# A helical minibinder against a bacterial protein-tyrosine-phosphatase

The surface that the binder covered on this bacterial protein-tyrosine-phosphatase was largely helical. It ran from an aromatic patch, across an exposed helix, to phenylalanines near the acidic C-terminus. All structures and outcomes described here were computed, and remain plausible predictions untested by experiment.

Target sequence: MTKRVLFVCMGNICRSPAGEAVMRRFAQEYGADVVVESAGTHGYHVGKRPDPRMRAAAEARGYEMFSHARQVQPKDLEPGAYDLVLAMDTENHTYLHSLAKGTKSHIRMFGDYLDDRWPKDVPDPYYGEEEGFTEVLDMLEEGCPVILQTLVGEGIFEGEFDD

Starting binder, 84 residues: NNEEAFRKIIREKLEEFEKILIKELKLSEKQAQRIVKKLEKYMEKIFKKYLNSSLASRFTERIFERIIQVIMEQVYEYLKRRNQ

Modelled complex:
Amino acid sequence: MTKRVLFVCMGNICRSPAGEAVMRRFAQEYGADVVVESAGTHGYHVGKRPDPRMRAAAEARGYEMFSHARQVQPKDLEPGAYDLVLAMDTENHTYLHSLAKGTKSHIRMFGDYLDDRWPKDVPDPYYGEEEGFTEVLDMLEEGCPVILQTLVGEGIFEGEFDD
Amino acid sequence: NNEEAFRKIIREKLEEFEKILIKELKLSEKQAQRIVKKLEKYMEKIFKKYLNSSLASRFTERIFERIIQVIMEQVYEYLKRRNQ
Repeated sequence: MTKRVLFVCMGNICRSPAGEAVMRRFAQEYGADVVVESAGTHGYHVGKRPDPRMRAAAEARGYEMFSHARQVQPKDLEPGAYDLVLAMDTENHTYLHSLAKGTKSHIRMFGDYLDDRWPKDVPDPYYGEEEGFTEVLDMLEEGCPVILQTLVGEGIFEGEFDD
Repeated sequence: NNEEAFRKIIREKLEEFEKILIKELKLSEKQAQRIVKKLEKYMEKIFKKYLNSSLASRFTERIFERIIQVIMEQVYEYLKRRNQ
């Protein structure tokens, strides 16, 4: 069964489209049926391609970034829209919780899937130097395979031990 | 080789998990061994897929340990729910 994942940051030009690209690549290499998308909490950059600096860093590691920025909508957070919605930082997470109605258990921090060597927030690289973009990718490369296995492992053993 | 390191991680984690299944969920030794054997096969499939891919250099032992923990938690919660 196809799983659907949404990455959310503020502008949808750096962190969340990078998350989309990295997760898509891991899903492809594992052979998992996962659809990955991204969105922003704000509309400052709607319609734009990912930030050229984020693209350059990602492409140097073999990740393709081809999304166009969009703003997250309440319907994206409804049950059945996405199996998992990943906020890149605490501000994104708080915004998504205020926008969502009903069940919110599928709205998680990306950092929930990292060990405690990393901060819980994926830092916004927009106003920083090149190192900020590579740090985002380092965090994504550690968390995305964990997230992927969480999604594809769900229900895999149901019924296996009923005797 | 690198595969042996991953197999060692599986062995160590599943030995601990087997004890947890018996002690906390009251499974028989045979039931727990059956579950652990199935998990071992599944976990080996995971690291082999990544190590045979273009992402092999990105797939570390530490990432694998976290994946194993997620899998064990999912199985534990499934079995616990079934026993209620």

Binder helix 2 lay against target Y30, Q149, F157 and F161, and the following loop met target R25, F26 and E29. Helix 3 ran back along the target from E142 to D162. Each trial made two substitutions in the binder and was compared with the working design, the best sequence up to that point.

## The rim of the interface

In trial 1, the sequence containing K49→Y and R82→I was predicted to bind more loosely. Tyrosine still rested on target Y30 but lost the lysine's hydrogen bond to its backbone. Isoleucine only grazed target F161 and D162, where arginine had made a backbone hydrogen bond and a salt bridge, respectively. Both changes removed polar contacts, and either could have been responsible.

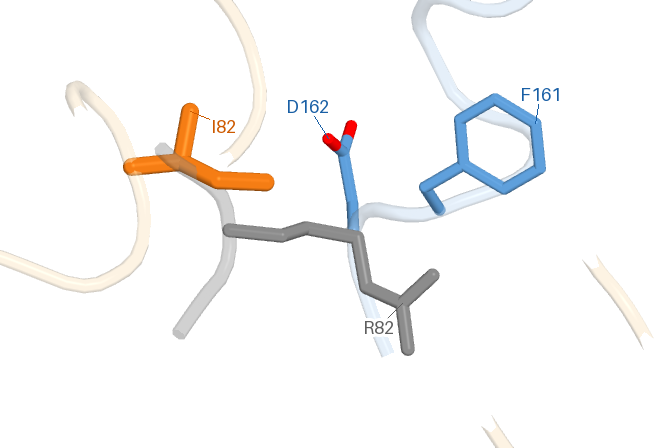
R82→I beside target F161 and D162, with the old side chain gray, the new one orange and target residues blue. The close-ups each come from a single predicted structure, whose polar contacts are dashed; the description keeps to bonds found in a majority of the models.

Trial 2 paired R62→A with R66→L, which tended to worsen predicted binding. Alanine gave up a salt bridge to target D115, although it also removed a positive charge near target R117. Leucine touched target D115 and V146 but could not replace the arginine's hydrogen bonds to the backbone of Y113 and L114. This target loop appeared to suit a hydrogen-bond donor.

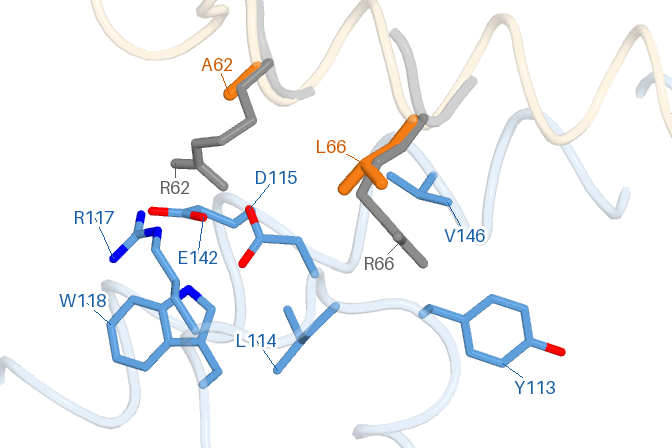
R62→A and R66→L near target Y113, L114, D115, R117 and V146.

For modelled binding, V75→I with R82→K was beneficial in trial 3. The larger isoleucine reached target F161 as well as F157, plausibly covering more nonpolar surface. Lysine kept the hydrogen bond to the F161 backbone but lost the salt bridge to D162. Elsewhere, binder Y42 gained hydrogen bonds to target Q149 and G153. Both substitutions entered the working design.

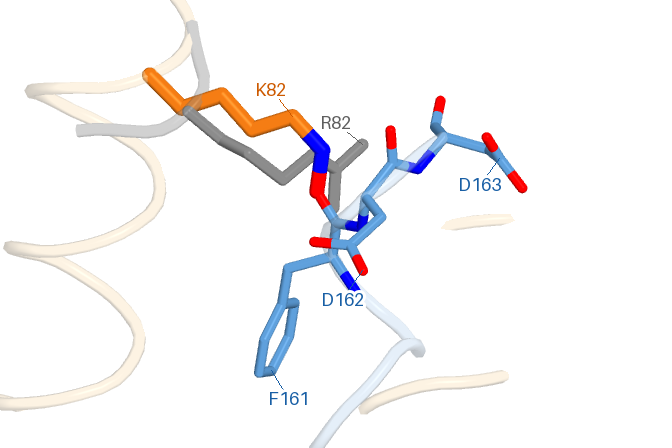
R82→K near target F161, D162 and D163, with the previous binder superimposed on the variant's pose.

## The central helices and the binder loop

When the binder underwent R34→A and Y50→F in trial 4, its complex was expected to form far less readily. Alanine lost a salt bridge to target E160. Phenylalanine stayed against target F26 and Y30 but, lacking a hydroxyl, could not hydrogen-bond to Q149. Binder K38 and L39 also lost contact with target F157, suggesting a wider disturbance along helix 2.

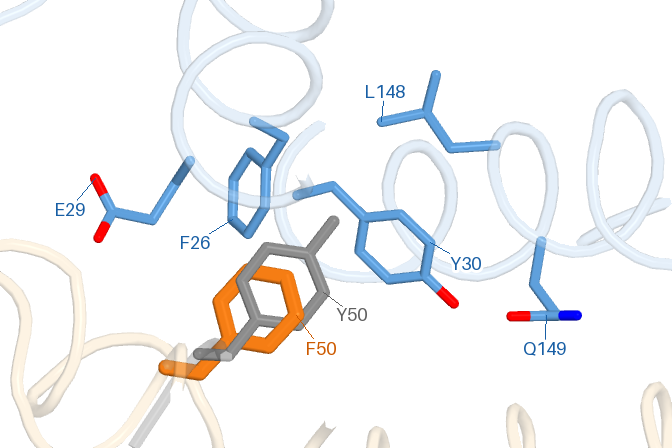
Y50→F among target F26, E29, Y30 and Q149.

The sequence containing I35→Y and I67→L, in trial 5, bound much more loosely in the model. Tyrosine touched target F161, as isoleucine had. At position 67, however, leucine retained only Q149 from a target patch that also included P145 and V146. The two isomers branch at different carbons, so shape may have mattered here as well as hydrophobicity.

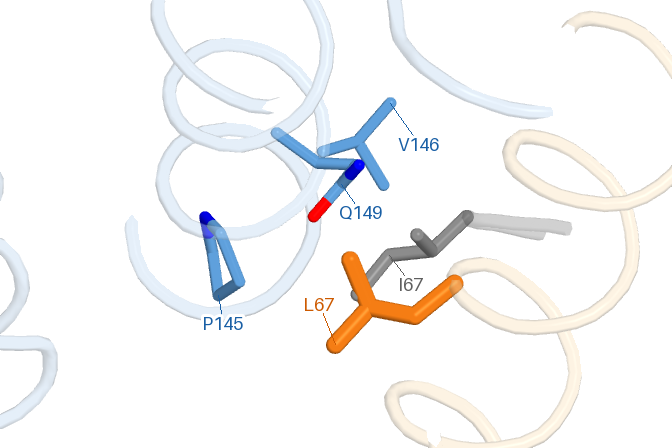
I67→L against target P145, V146 and Q149.

Trial 6 introduced L39→V and L55→F, which tended to weaken computed binding. Valine still met target F157, while phenylalanine kept the leucine's contacts with target R25, F26 and E29 and added Y63. These contacts did not explain the decline, although neighboring binder residues S53 and R58 lost some packing, perhaps in accommodating the ring.

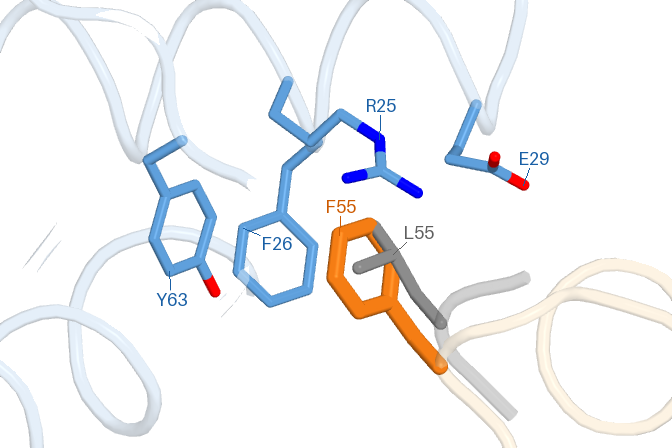
L55→F among target R25, F26, E29 and Y63.

In trial 7, F59→Y with I63→E was strongly detrimental to predicted binding, and the model could not place the binder reliably. F59 had only brushed target P145, whereas I63 had lain against both E142 and P145. A glutamate there would bring negative charge close to target E141 and E142, a plausible cause, though no dependable structure supported it.

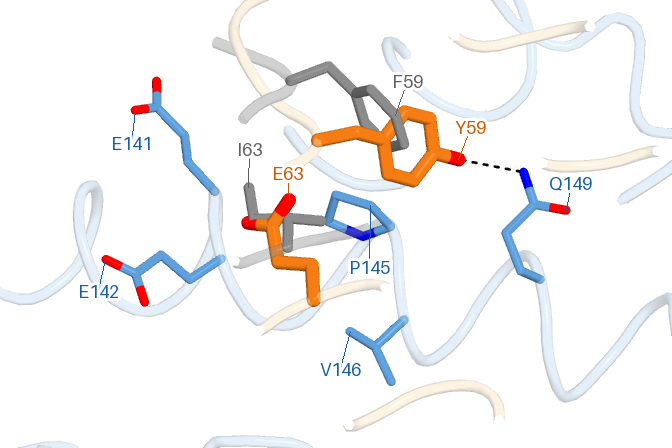
F59→Y and I63→E with target E141, E142 and P145.

## Around the target's aromatic patches

Once the binder carried I35→L and L39→K, in trial 8, the complex was predicted to form less readily. Leucine preserved the contact with target F161. Lysine abandoned target F157 for a salt bridge with E160, and binder Y42 lost its hydrogen bonds to the target backbone. An exposed ion pair may have been poor compensation for nonpolar packing.

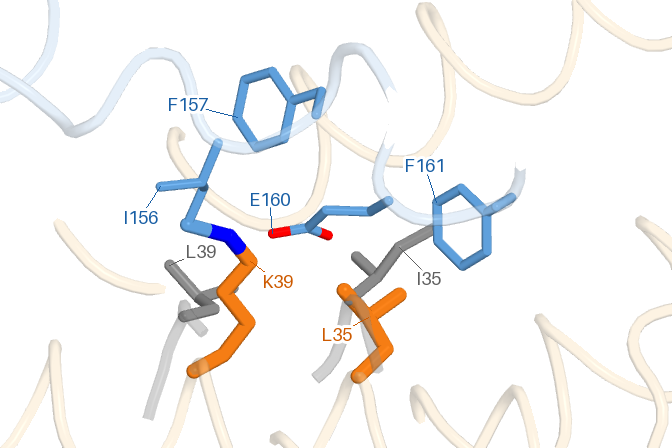
I35→L and L39→K near target F157, E160 and F161.

The trial 9 sequence, containing Y50→R and K82→Q, was expected to bind far more loosely. Arginine kept a hydrogen bond to target Q149 but lost the packing against F26, and glutamine made no persistent target contact. Together with trial 4, this suggested that position 50 needed both a ring and a polar tip, although neither trial changed it alone.

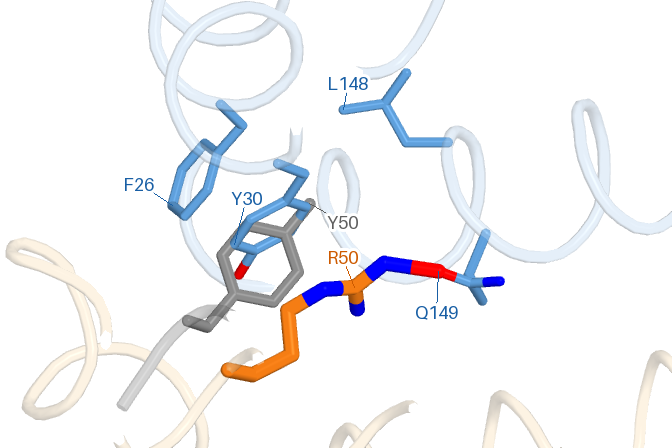
Y50→R among target F26, Y30 and Q149.

Trial 10 combined the reversion I75→V with Y78→F, and predicted binding worsened sharply. Valine still touched target F157 and F161. Phenylalanine remained on F161 but lost the tyrosine's hydrogen bond to target D162. Binder K38 and L39 also parted from F157, yet the modest changes at the substituted positions did not readily explain so large a decline.

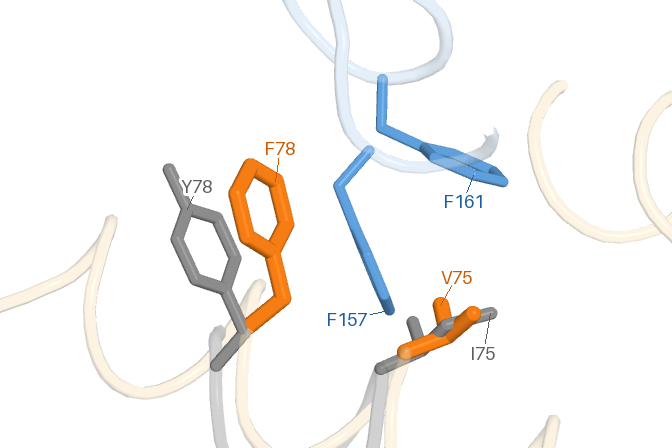
I75→V and Y78→F beside target F157 and F161, with the working design superimposed on the variant's pose.

For computed binding, V70→Y with I71→F was roughly neutral in trial 11. Tyrosine kept target T150 but lost V146, while phenylalanine kept F157 and exchanged T150 for Q149 and G153. Binder Y42 lost its hydrogen bonds to Q149, so gains and losses may have cancelled. The rings were tolerated but not carried forward.

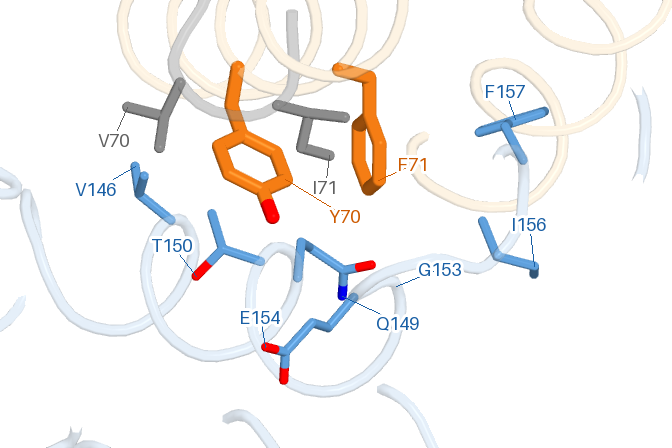
V70→Y and I71→F along target V146, Q149, T150, G153 and F157.

## Helix 3 and its neighbors in helix 2

With I46→L and I67→Q in trial 12, the complex was expected to form much less readily. Leucine scarcely reached target Q149, against which I46 had packed. Glutamine hydrogen-bonded to target Y30 and the P145 backbone but lost V146 and Q149. As in trial 5, reduced packing at position 67 accompanied a large decline, which the new polar contacts did not prevent.

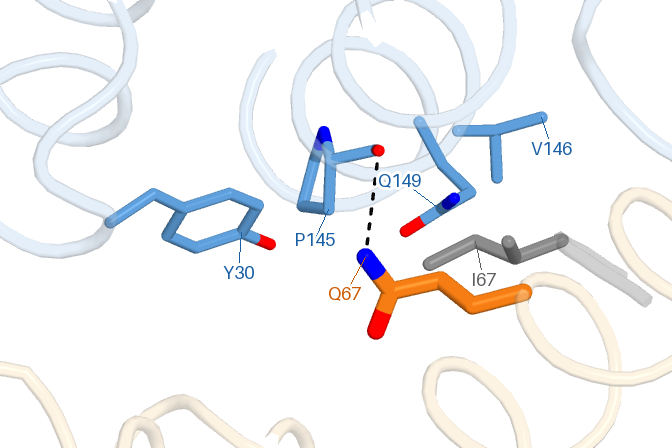
I67→Q among target Y30, P145, V146 and Q149.

In trial 13, the sequence containing I75→V and K82→M bound more loosely in the prediction. Valine again touched both target phenylalanines, F157 and F161, while methionine lost the hydrogen bond to the F161 backbone and barely reached D162. The decline was milder than in trial 10, which shared the reversion, suggesting that Y78→F had been costlier than K82→M.

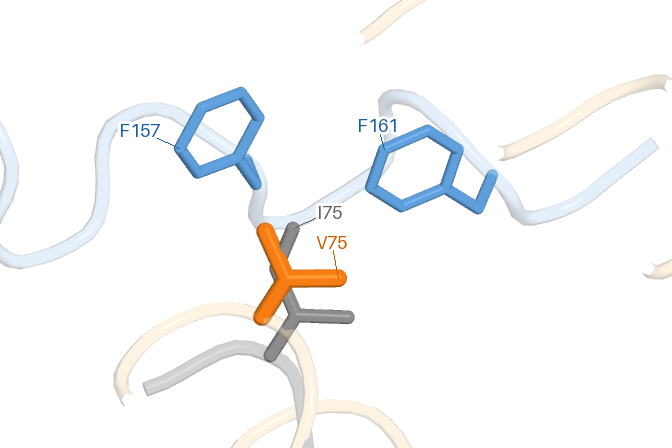
I75→V beside target F157 and F161, with the working design superimposed on the variant's pose.

Trial 14 made Q74→N and Y78→K, which tended to improve predicted binding, and both joined the working design. Asparagine, like glutamine, only skimmed target T150. Lysine lay against target F161 without the hydrogen bond to D162, so the loss of that bond alone was unlikely to explain trial 10. A positive charge may have suited the target's acidic tail, although no new salt bridge appeared and the contacts left the gain unexplained.

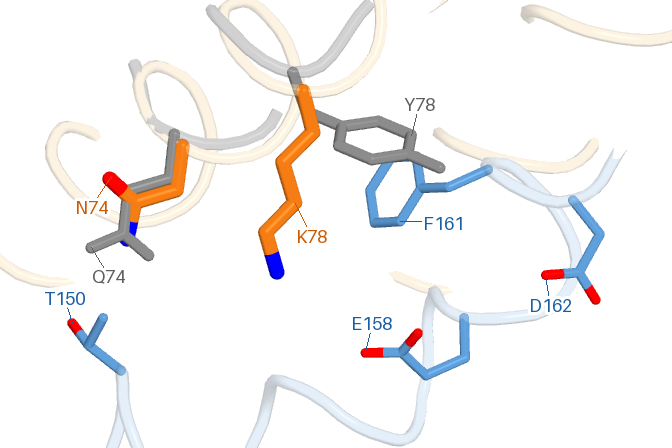
Q74→N and Y78→K near target T150, E158, F161 and D162.

For modelled binding, L39→M with I63→K was detrimental in trial 15. Methionine maintained contact with target F157. Lysine kept target E142 and P145 and added a hydrogen bond to the E141 backbone, while binder Y50 and R66 each lost a bond to the target backbone. With trial 7, this hinted that position 63 preferred a nonpolar side chain to either charge.

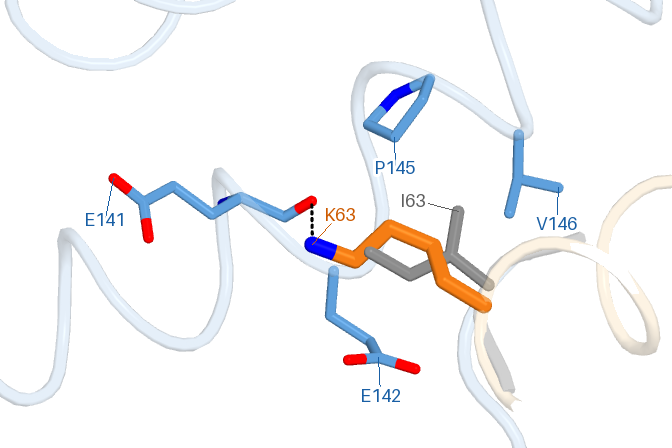
I63→K beside target E141, E142, P145 and V146.

When the binder underwent L55→G and I67→Y in trial 16, the complex was predicted to form far less readily, and no trustworthy binding arrangement emerged. Glycine removed the side chain that had covered target R25, F26 and E29. Tyrosine may have been too bulky for the site at target P145, V146 and Q149. Either change could have unsettled the interface.

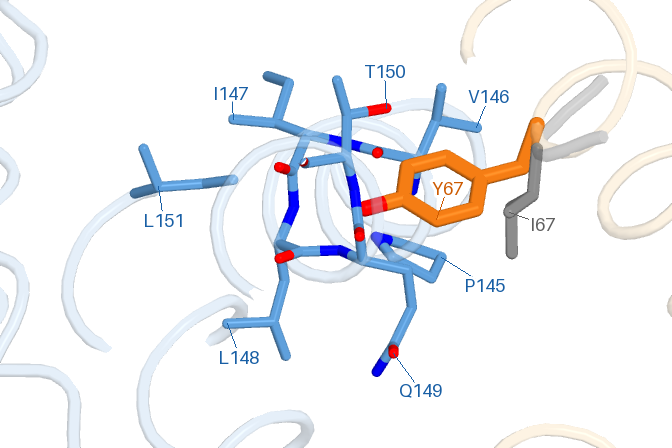
I67→Y near target P145, V146 and Q149, with the variant superimposed on the working design's pose.

The sequence containing Y42→H and R62→K, in trial 17, was expected to bind more loosely. Lysine remained beside target R117, much as arginine had. The shorter histidine kept target I156 but lost the hydrogen bonds to Q149 and G153, and binder Y50 also lost its hold on Q149. Disruption of this polar network was the likelier explanation.

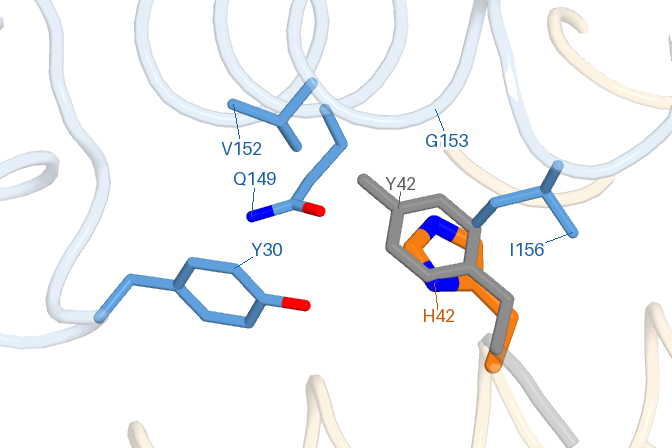
Y42→H near target Q149, G153 and I156.

## The resulting interface

The best design overall came from trial 14 and carried Q74→N, V75→I, Y78→K and R82→K. Its interface was modelled with confidence, and its predicted binding was far better than that of the starting binder.

Final sequence: NNEEAFRKIIREKLEEFEKILIKELKLSEKQAQRIVKKLEKYMEKIFKKYLNSSLASRFTERIFERIIQVIMENIYEKLKRKNQ

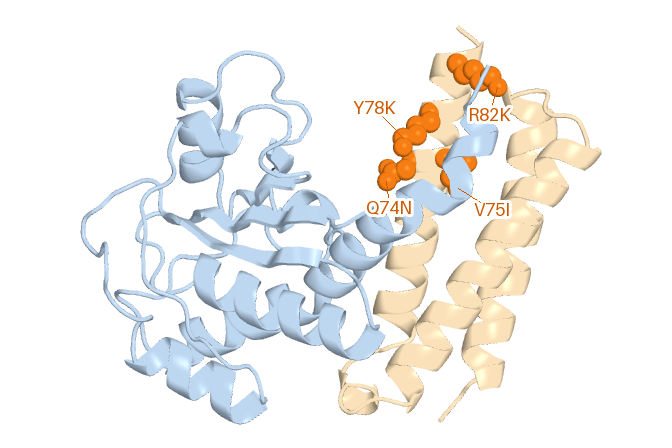
The final complex, with the target pale blue, the binder pale orange and side chains that differ from the start as orange spheres.

Because substitutions came in pairs, the preferences at individual positions remained inferences. The predictions favored a closely fitted nonpolar core: binder I63 and I67 on the target helix around P145, L55 over target F26, and L39 and I75 against target F157. Position 67 appeared especially demanding, since every variant replacing its isoleucine fared much worse, whereas positions 70 and 71 accepted aromatic rings.

Around this core, the predictions favored tyrosines at binder positions 42 and 50, both hydrogen-bonded to target Q149, and R66 donating bonds to the backbone of target residues 112–114. Near the acidic tail they favored basic side chains, with R34 and K38 paired with target E160, and K78 and K82 lying on target F161. They argued against charge at positions 39 and 63, against replacing either tyrosine or placing an uncharged residue at 82, and against trading nonpolar packing for an extra polar contact.